Q: The target is a glutaredoxin domain-containing protein from Bacteria candidate phyla: MSKITIYSTATCGYCKMLKSYLQSKDIDYDEKHADQDQKLAEELYEKSGQLGVPFTIIEKEDGTVEKVLGFDRNKINSVLGIA

The starting nanobody is: QVQLQESGGGLVQAGGSLRLSCAASERTPSIKAMGWFRQGPGKEREFAAAIFLEPFITYYADSVKGRFTISRDNDKNTVYLQMNSLKPDDTAVYYCAASFTADLRLITRESTYQYWGQGTQVTVSS

A model of the two together, with the target as the first chain:
Amino acid sequence: MSKITIYSTATCGYCKMLKSYLQSKDIDYDEKHADQDQKLAEELYEKSGQLGVPFTIIEKEDGTVEKVLGFDRNKINSVLGIA
Amino acid sequence: QVQLQESGGGLVQAGGSLRLSCAASERTPSIKAMGWFRQGPGKEREFAAAIFLEPFITYYADSVKGRFTISRDNDKNTVYLQMNSLKPDDTAVYYCAASFTADLRLITRESTYQYWGQGTQVTVSS
């Protein structure tokens, strides 16, 4: 089972859309609120090279790590095997 | 051309609070962050706090973290610095600044900021 982590902020519209999409597919995820914890903002920057959200890390069972910037539905579907 | 105007400085007793404001003369999409720097008597100017304007993320120097809160209004032309639990060591001229950069690792550096206000004095008495 893939482990999904989403970096988000409270005012991010695309973050809300991404979470709603994953919930509609019954897909669990962890959320890191980059606007509430300075260490999480640092972590977002370290892992993505920028501060834009949503930023999604998908850790697959085979050890592969995929990173998705923005609400890129096609990439998320491809990585997670959603039709 | 952006002009920055600070206000809200003054004299306050230790343990007290002040709220600084920084009004920008115009909104420009090229400004990615706004920040506050301060210069105490006989000291170099140092970073205090910054706010990235999109997405809305704040960043603080360790010396003020937990006591100071940077924020902005809805029109994004004004940022605020709420300073609580003030100490005599917080006595300084506070400068507002604006940057074209959204680089977290550079945001604490004076050279990252293109526009500067003239400063407002904050004096904290014991």
């Amino acid at each position: 089972m893939s482990k999904i982590t989403i970096y988000s902020t409270a005012t991010c519209g695309y973050c809300k859309m991404l979470k709603s999409y994953l919930q509609s597919k019954d897909i669990d995820y962890d959320e890191k609120h980059a606007d509430q914890d300075q260490k999480l903002a640092e972590e977002l920057y370290e892992k993505s090279g920028q501060l834009g959200v949503p930023f999604t890390i998908i850790e697959k069972e085979d050890g592969t790590v995929e990173k998705v910037l923005g609400f890129d539905r096609n990439k998320i579907n491809s990585v997670l095997g959603i039709a | 051309q952006v002009q920055l105007q600070e206000s809200g400085g003054g004299l306050v007793q230790a343990g007290g609070s002040l709220r600084l404001s920084c009004a920008a003369s115009e909104r420009t999409p090229s400004i990615k962050a706004m920040g506050w720097f301060r210069q105490g008597p006989g000291k170099e100017r140092e970073f205090a706090a910054a706010i990235f304007l999109e997405p809305f993320i704040t960043y603080y120097a360790d010396s003020v973290k937990g006591r100071f809160t940077i924020s902005r209004d809805n029109d994004k032309n004004t940022v605020y610095l709420q300073m609580n639990s003030l100490k005599p060591d917080d006595t300084a001229v506070y400068y507002c600044a604006a940057s074209f950069t959204a680089d977290l690792r550079l945001i604490t550096r004076e050279s990252t900021y293109q526009y500067w206000g003239q400063g407002t004095q904050v004096t904290v008495s014991s």

A: All structures and binding effects here are computed, not measured.

Q: Numbering each chain sequentially, what does R105L in the binder's CDR3 do?

A: Computed binding goes down sharply. Arg105 lies against the target's Tyr45, and with leucine there the nanobody has no reliable placement. Leucine may lack the reach and the flat, charged tip that suit an aromatic ring. The start remains the reference, the best design so far.

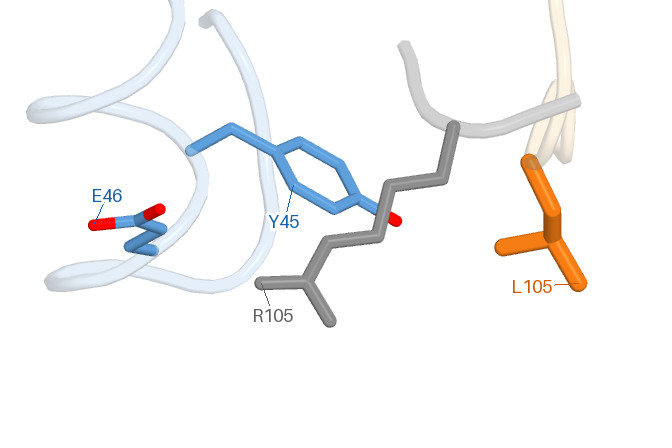
R105L laid onto the earlier pose, with the old side chain gray, the new one orange, and target Tyr45 and Glu46 blue. Throughout, dashed lines are the polar contacts of just the one model drawn; the discussion ignores those that don't recur across predictions.

Q: What about F56I in CDR2?

A: This design scores above the start and becomes the reference. Phe56 grazes the target's Thr9, Thr11 and Asp35, while Ile56 brushes only Thr9 and Asp35. The binder's Pro55 gains packing against Thr9, so the smaller side chain may let the loop settle closer.

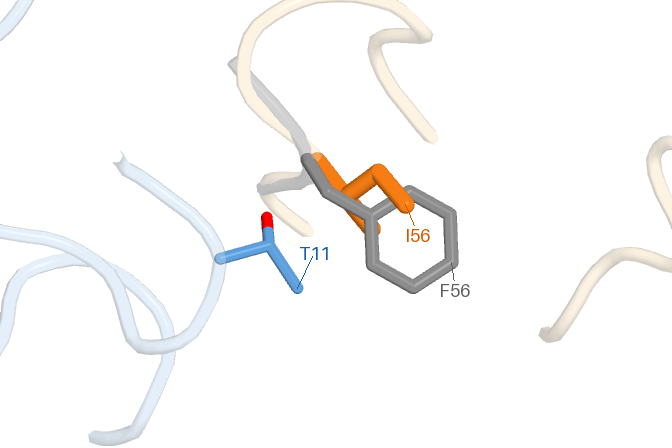
F56I beside target Thr11.

Q: And T58S in CDR2 with L104F in CDR3?

A: Computed binding goes down. Ser58 skims the target's Gln38, as threonine does. Phe104 keeps leucine's contacts with target Glu42 and Tyr45 and adds Ala41 and Leu51, but the binder's Pro55 loses its packing on target Thr9. The bulkier ring may shift the fit, though this design cannot separate the swaps.

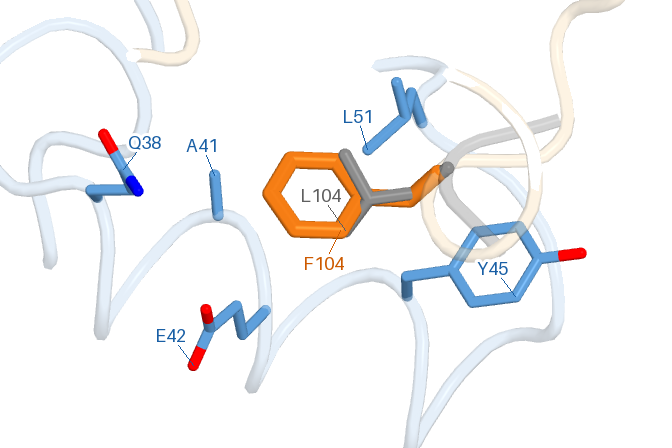
L104F among target Gln38, Ala41, Glu42, Tyr45 and Leu51.

Q: How do Y59I in CDR2 and A102G in CDR3 fare?

A: The pair scores below the reference. Tyr59 rests against the target's helical Gln38 and Glu42 and hydrogen-bonds to Glu42, whereas isoleucine keeps only Gln38. Gly102 lightly touches target Tyr45 as well as Leu51, and the binder's Leu104 picks up target Ala41. Losing the Glu42 contact is a plausible cause, but glycine could also loosen the loop.

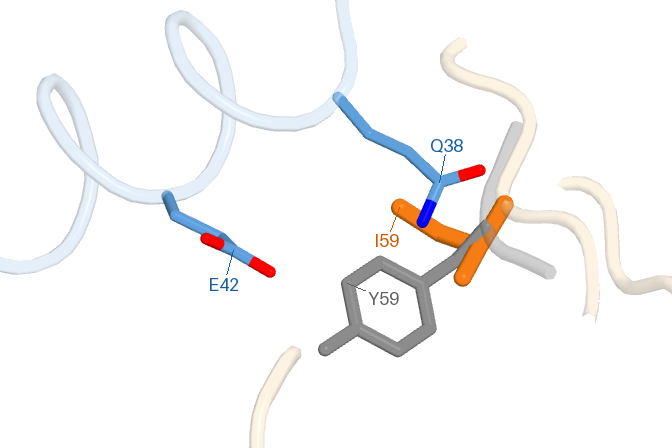
Y59I with target Gln38 and Glu42.

Q: What happens with F52V in CDR2?

A: It scores far below the reference. Phe52 sits against Leu51 in a target loop, and the valine design has no trustworthy pose. Valine is also hydrophobic, but probably too short to cover that leucine.

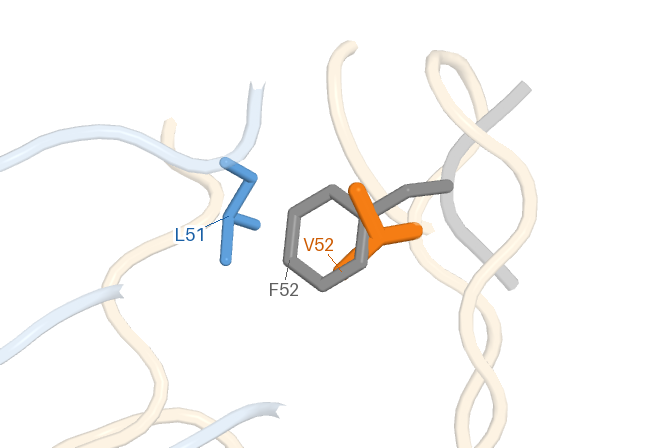
F52V near target Leu51.

Q: What about D103F and R105M, both in CDR3?

A: Computed binding goes down steeply. In the reference, Asp103 and Arg105 each press against the target's Tyr45 and hydrogen-bond to it. With both swapped, the binding position is uncertain. Hydrophobic replacements presumably cannot satisfy the tyrosine's polar needs, though neither swap is isolated here.

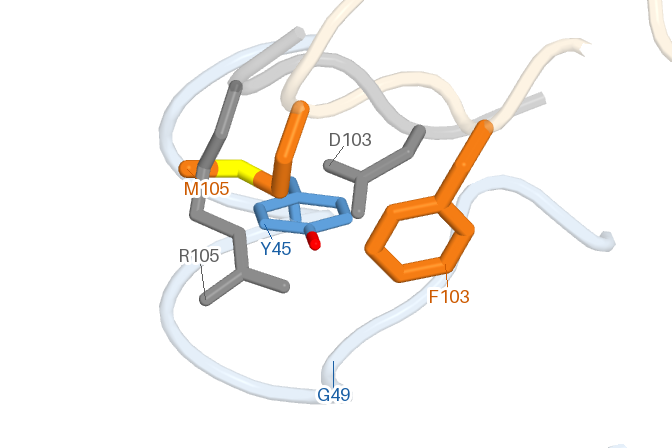
R105M and D103F laid onto the earlier pose, with target Tyr45 and Gly49.

Q: And Y59A with R105M?

A: This design also lands far below the reference, with no dependable model of the complex. It removes side chains that hydrogen-bond to the target's Glu42 and Tyr45, and either loss, or both, could be responsible.

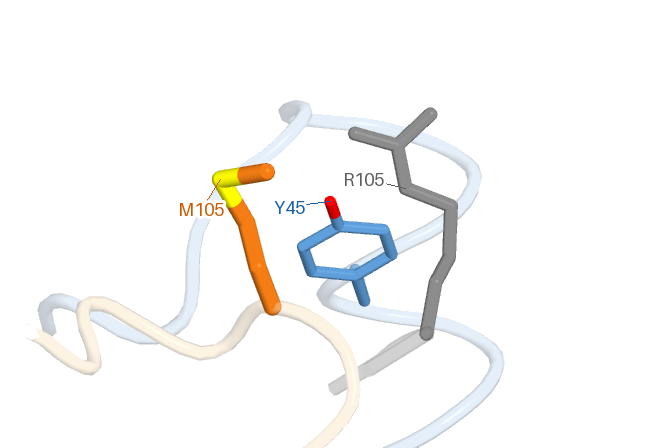
R105M laid onto the earlier pose beside target Tyr45.

Q: What does D103M do alone?

A: Computed binding goes down a long way. Methionine cannot reproduce aspartate's hydrogen bond to the target's Tyr45, and the nanobody cannot be placed with confidence even with its Arg105 intact. That suggests the short polar side chain matters in its own right.

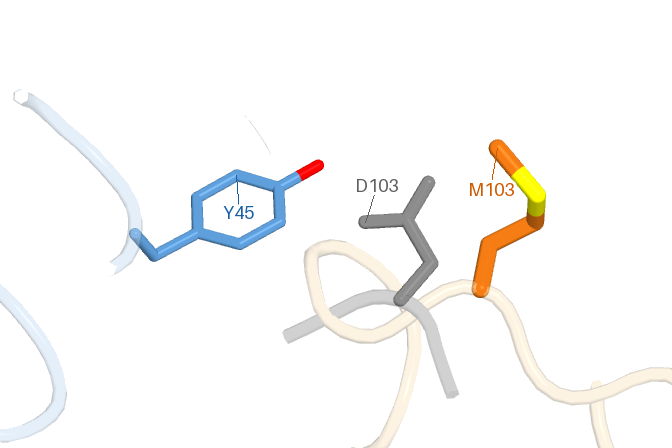
D103M laid onto the earlier pose beside target Tyr45.

Q: How about E54D in CDR2 with A102S in CDR3?

A: Computed binding goes up, and both swaps join F56I in the reference. Neither Glu54 nor Asp54 makes lasting contact with the target, and Ser102 only grazes target Leu51, as alanine does. The contacts do not explain the gain or show which swap supplies it.

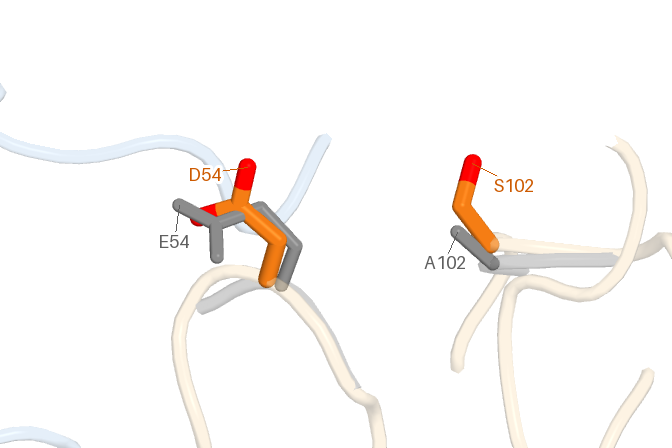
A102S and E54D, with no target residue close enough to draw.

Q: What does T58P do?

A: It scores above the reference and is carried forward. Thr58 only brushes the target's Gln38, whereas Pro58 nestles against target Asp35, and the binder's Pro55 gains contact with target Gly52. Proline restricts the backbone, so it may hold CDR2 in a shape that fits these target loops.

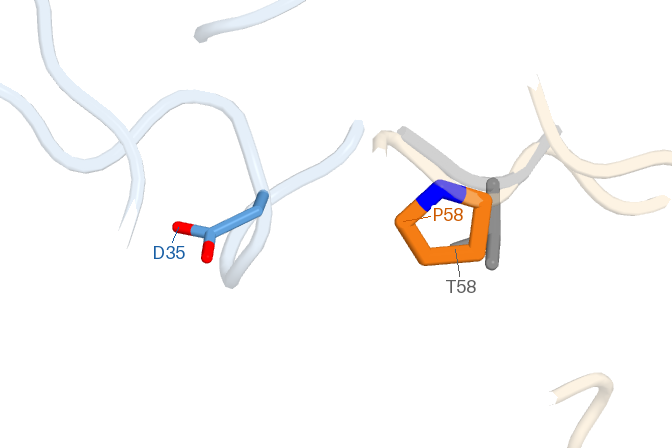
T58P beside target Asp35.

Q: And L53D in CDR2 with D103S?

A: Together they score below the reference. Binder position 53 has no consistent target contact either way. Ser103 keeps a hydrogen bond to the target's Tyr45 but loses aspartate's packing there. Keeping the bond may be why this drop is milder than with methionine, although the new charge at 53 could also affect the result.

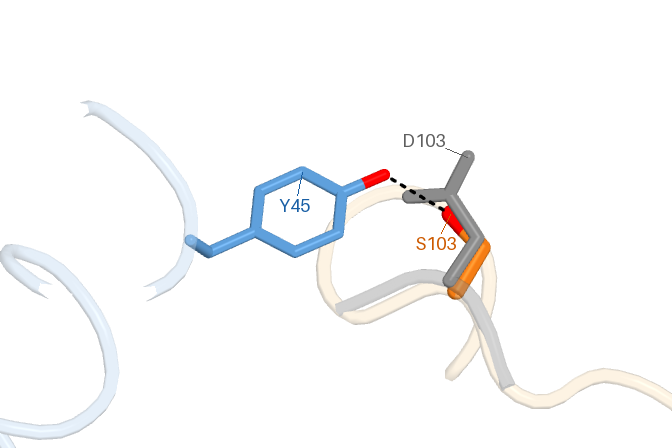
D103S beside target Tyr45.

Q: What comes of P58A?

A: Computed binding goes down. Alanine gives up proline's packing against the target's Asp35 and merely skims target Gln38, much like threonine. Being small and nonpolar seems insufficient, which points to proline's ring or its rigidity.

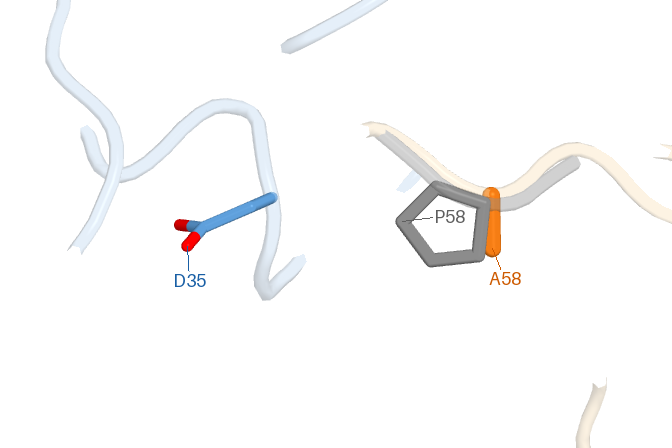
P58A near target Asp35.

Q: How does F52Y compare?

A: It scores below the reference. Both rings lie against the target's Leu51, so the contacts leave the difference unexplained. The added hydroxyl may be costly to bury beside a hydrophobic residue.

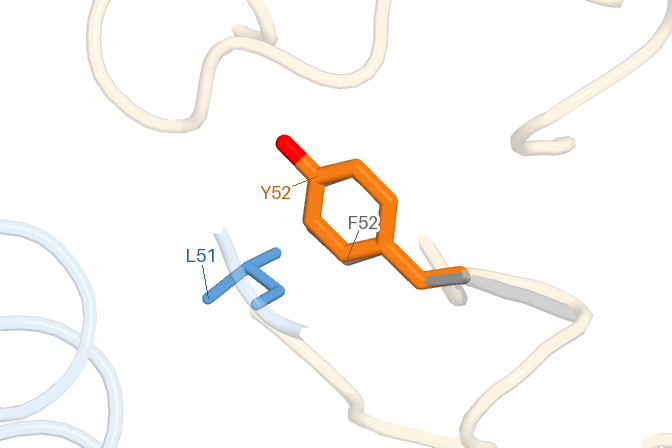
F52Y beside target Leu51.

Q: What about L104F on its own?

A: Computed binding goes down sharply. In this reference, Leu104 already meets the target's Glu42, Tyr45 and Leu51, and phenylalanine keeps these while adding Ala41. Touching more of the target need not mean fitting better: the rigid ring may crowd the helix, which would also fit the drop when it is paired with T58S.

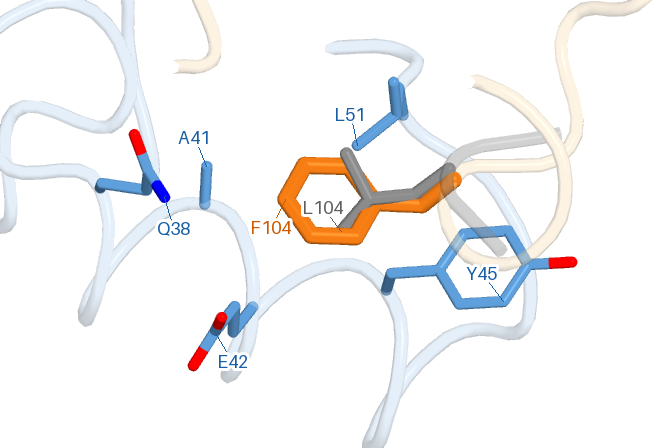
L104F with target Gln38, Ala41, Glu42, Tyr45 and Leu51.

Q: And I56F together with F100E in CDR3?

A: The design scores below the reference. Either residue at 56 grazes the target's Thr9, Thr11 and Asp35, and neither residue at 100 holds a target contact. Elsewhere, packing is lost between binder Pro55 and target Gly52, and between binder Asp103 and target Tyr45. This agrees with the earlier preference for Ile56, but F100E may contribute.

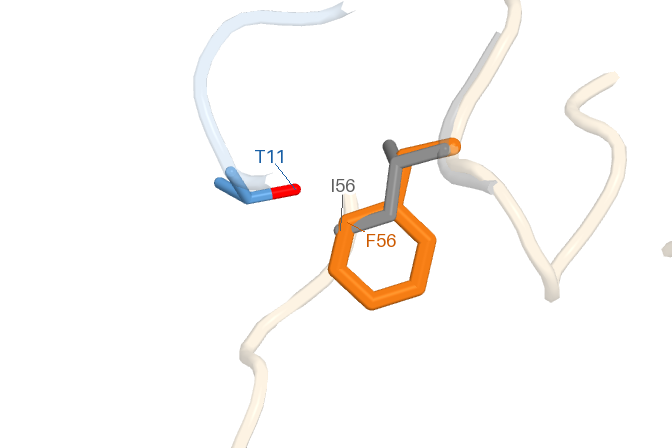
I56F near target Thr11.

Q: What does Y59K do?

A: It puts the design far below the reference. Lysine forms a salt bridge with the target's Glu42 but loses tyrosine's packing against Gln38 and Glu42. A charge pair on a flexible side chain apparently cannot replace a ring lying along the helix.

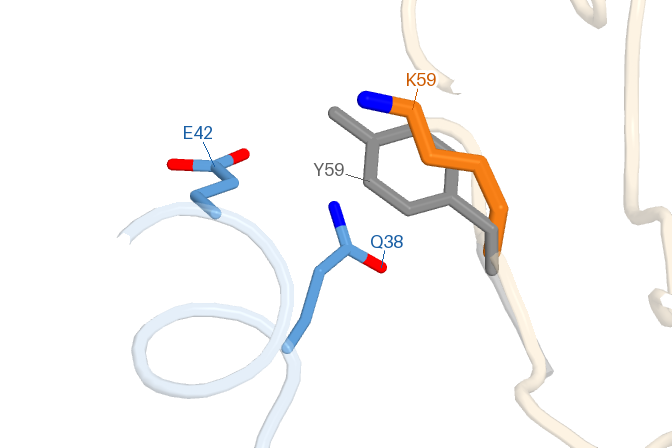
Y59K with target Gln38 and Glu42.

Q: Which design is best overall?

A: The one carrying E54D, F56I, T58P and A102S. Its computed binding is far above the start's, and its interface is predicted with confidence.

Its sequence is: QVQLQESGGGLVQAGGSLRLSCAASERTPSIKAMGWFRQGPGKEREFAAAIFLDPIIPYYADSVKGRFTISRDNDKNTVYLQMNSLKPDDTAVYYCAASFTSDLRLITRESTYQYWGQGTQVTVSS

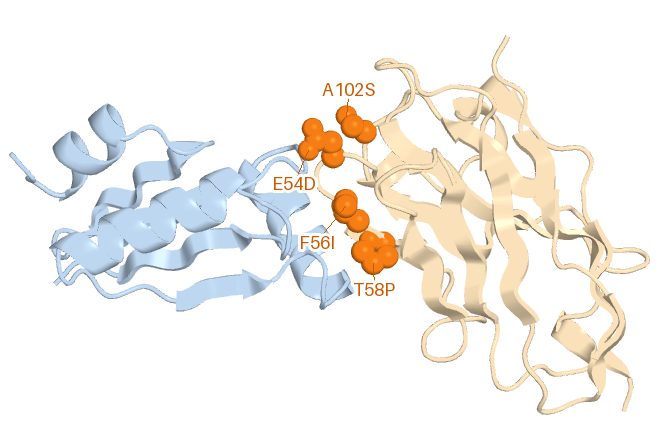
The whole final complex, with the target pale blue, the binder pale orange and side chains that differ from the start as orange spheres.

Q: What does this target want from a binder?

A: Along the target's helix, the predictions favor side chains that both pack and hydrogen-bond. The binder's Asp103 and Arg105 do this at target Tyr45, and its Tyr59 does so at target Glu42 while also covering Gln38. Binder Leu104 supplies a moderately sized hydrophobic contact, and the backbone of framework Tyr60 bonds to target Gln38.

Against the target's loops, they favor nonpolar CDR2 residues: Phe52 on target Leu51, and Pro58 on target Asp35. The binder's Pro55 and Ile57 also pack there, though no swap tests them. At the edge, isoleucine is preferred to phenylalanine at binder position 56, and Asp54 and Ser102 are supported only as a pair.

In the binder, the predictions argue against hydrophobic replacements at 103 or 105, phenylalanine at 104, a smaller or hydroxyl-bearing residue at 52, and giving up the ring at 59, even for a salt bridge.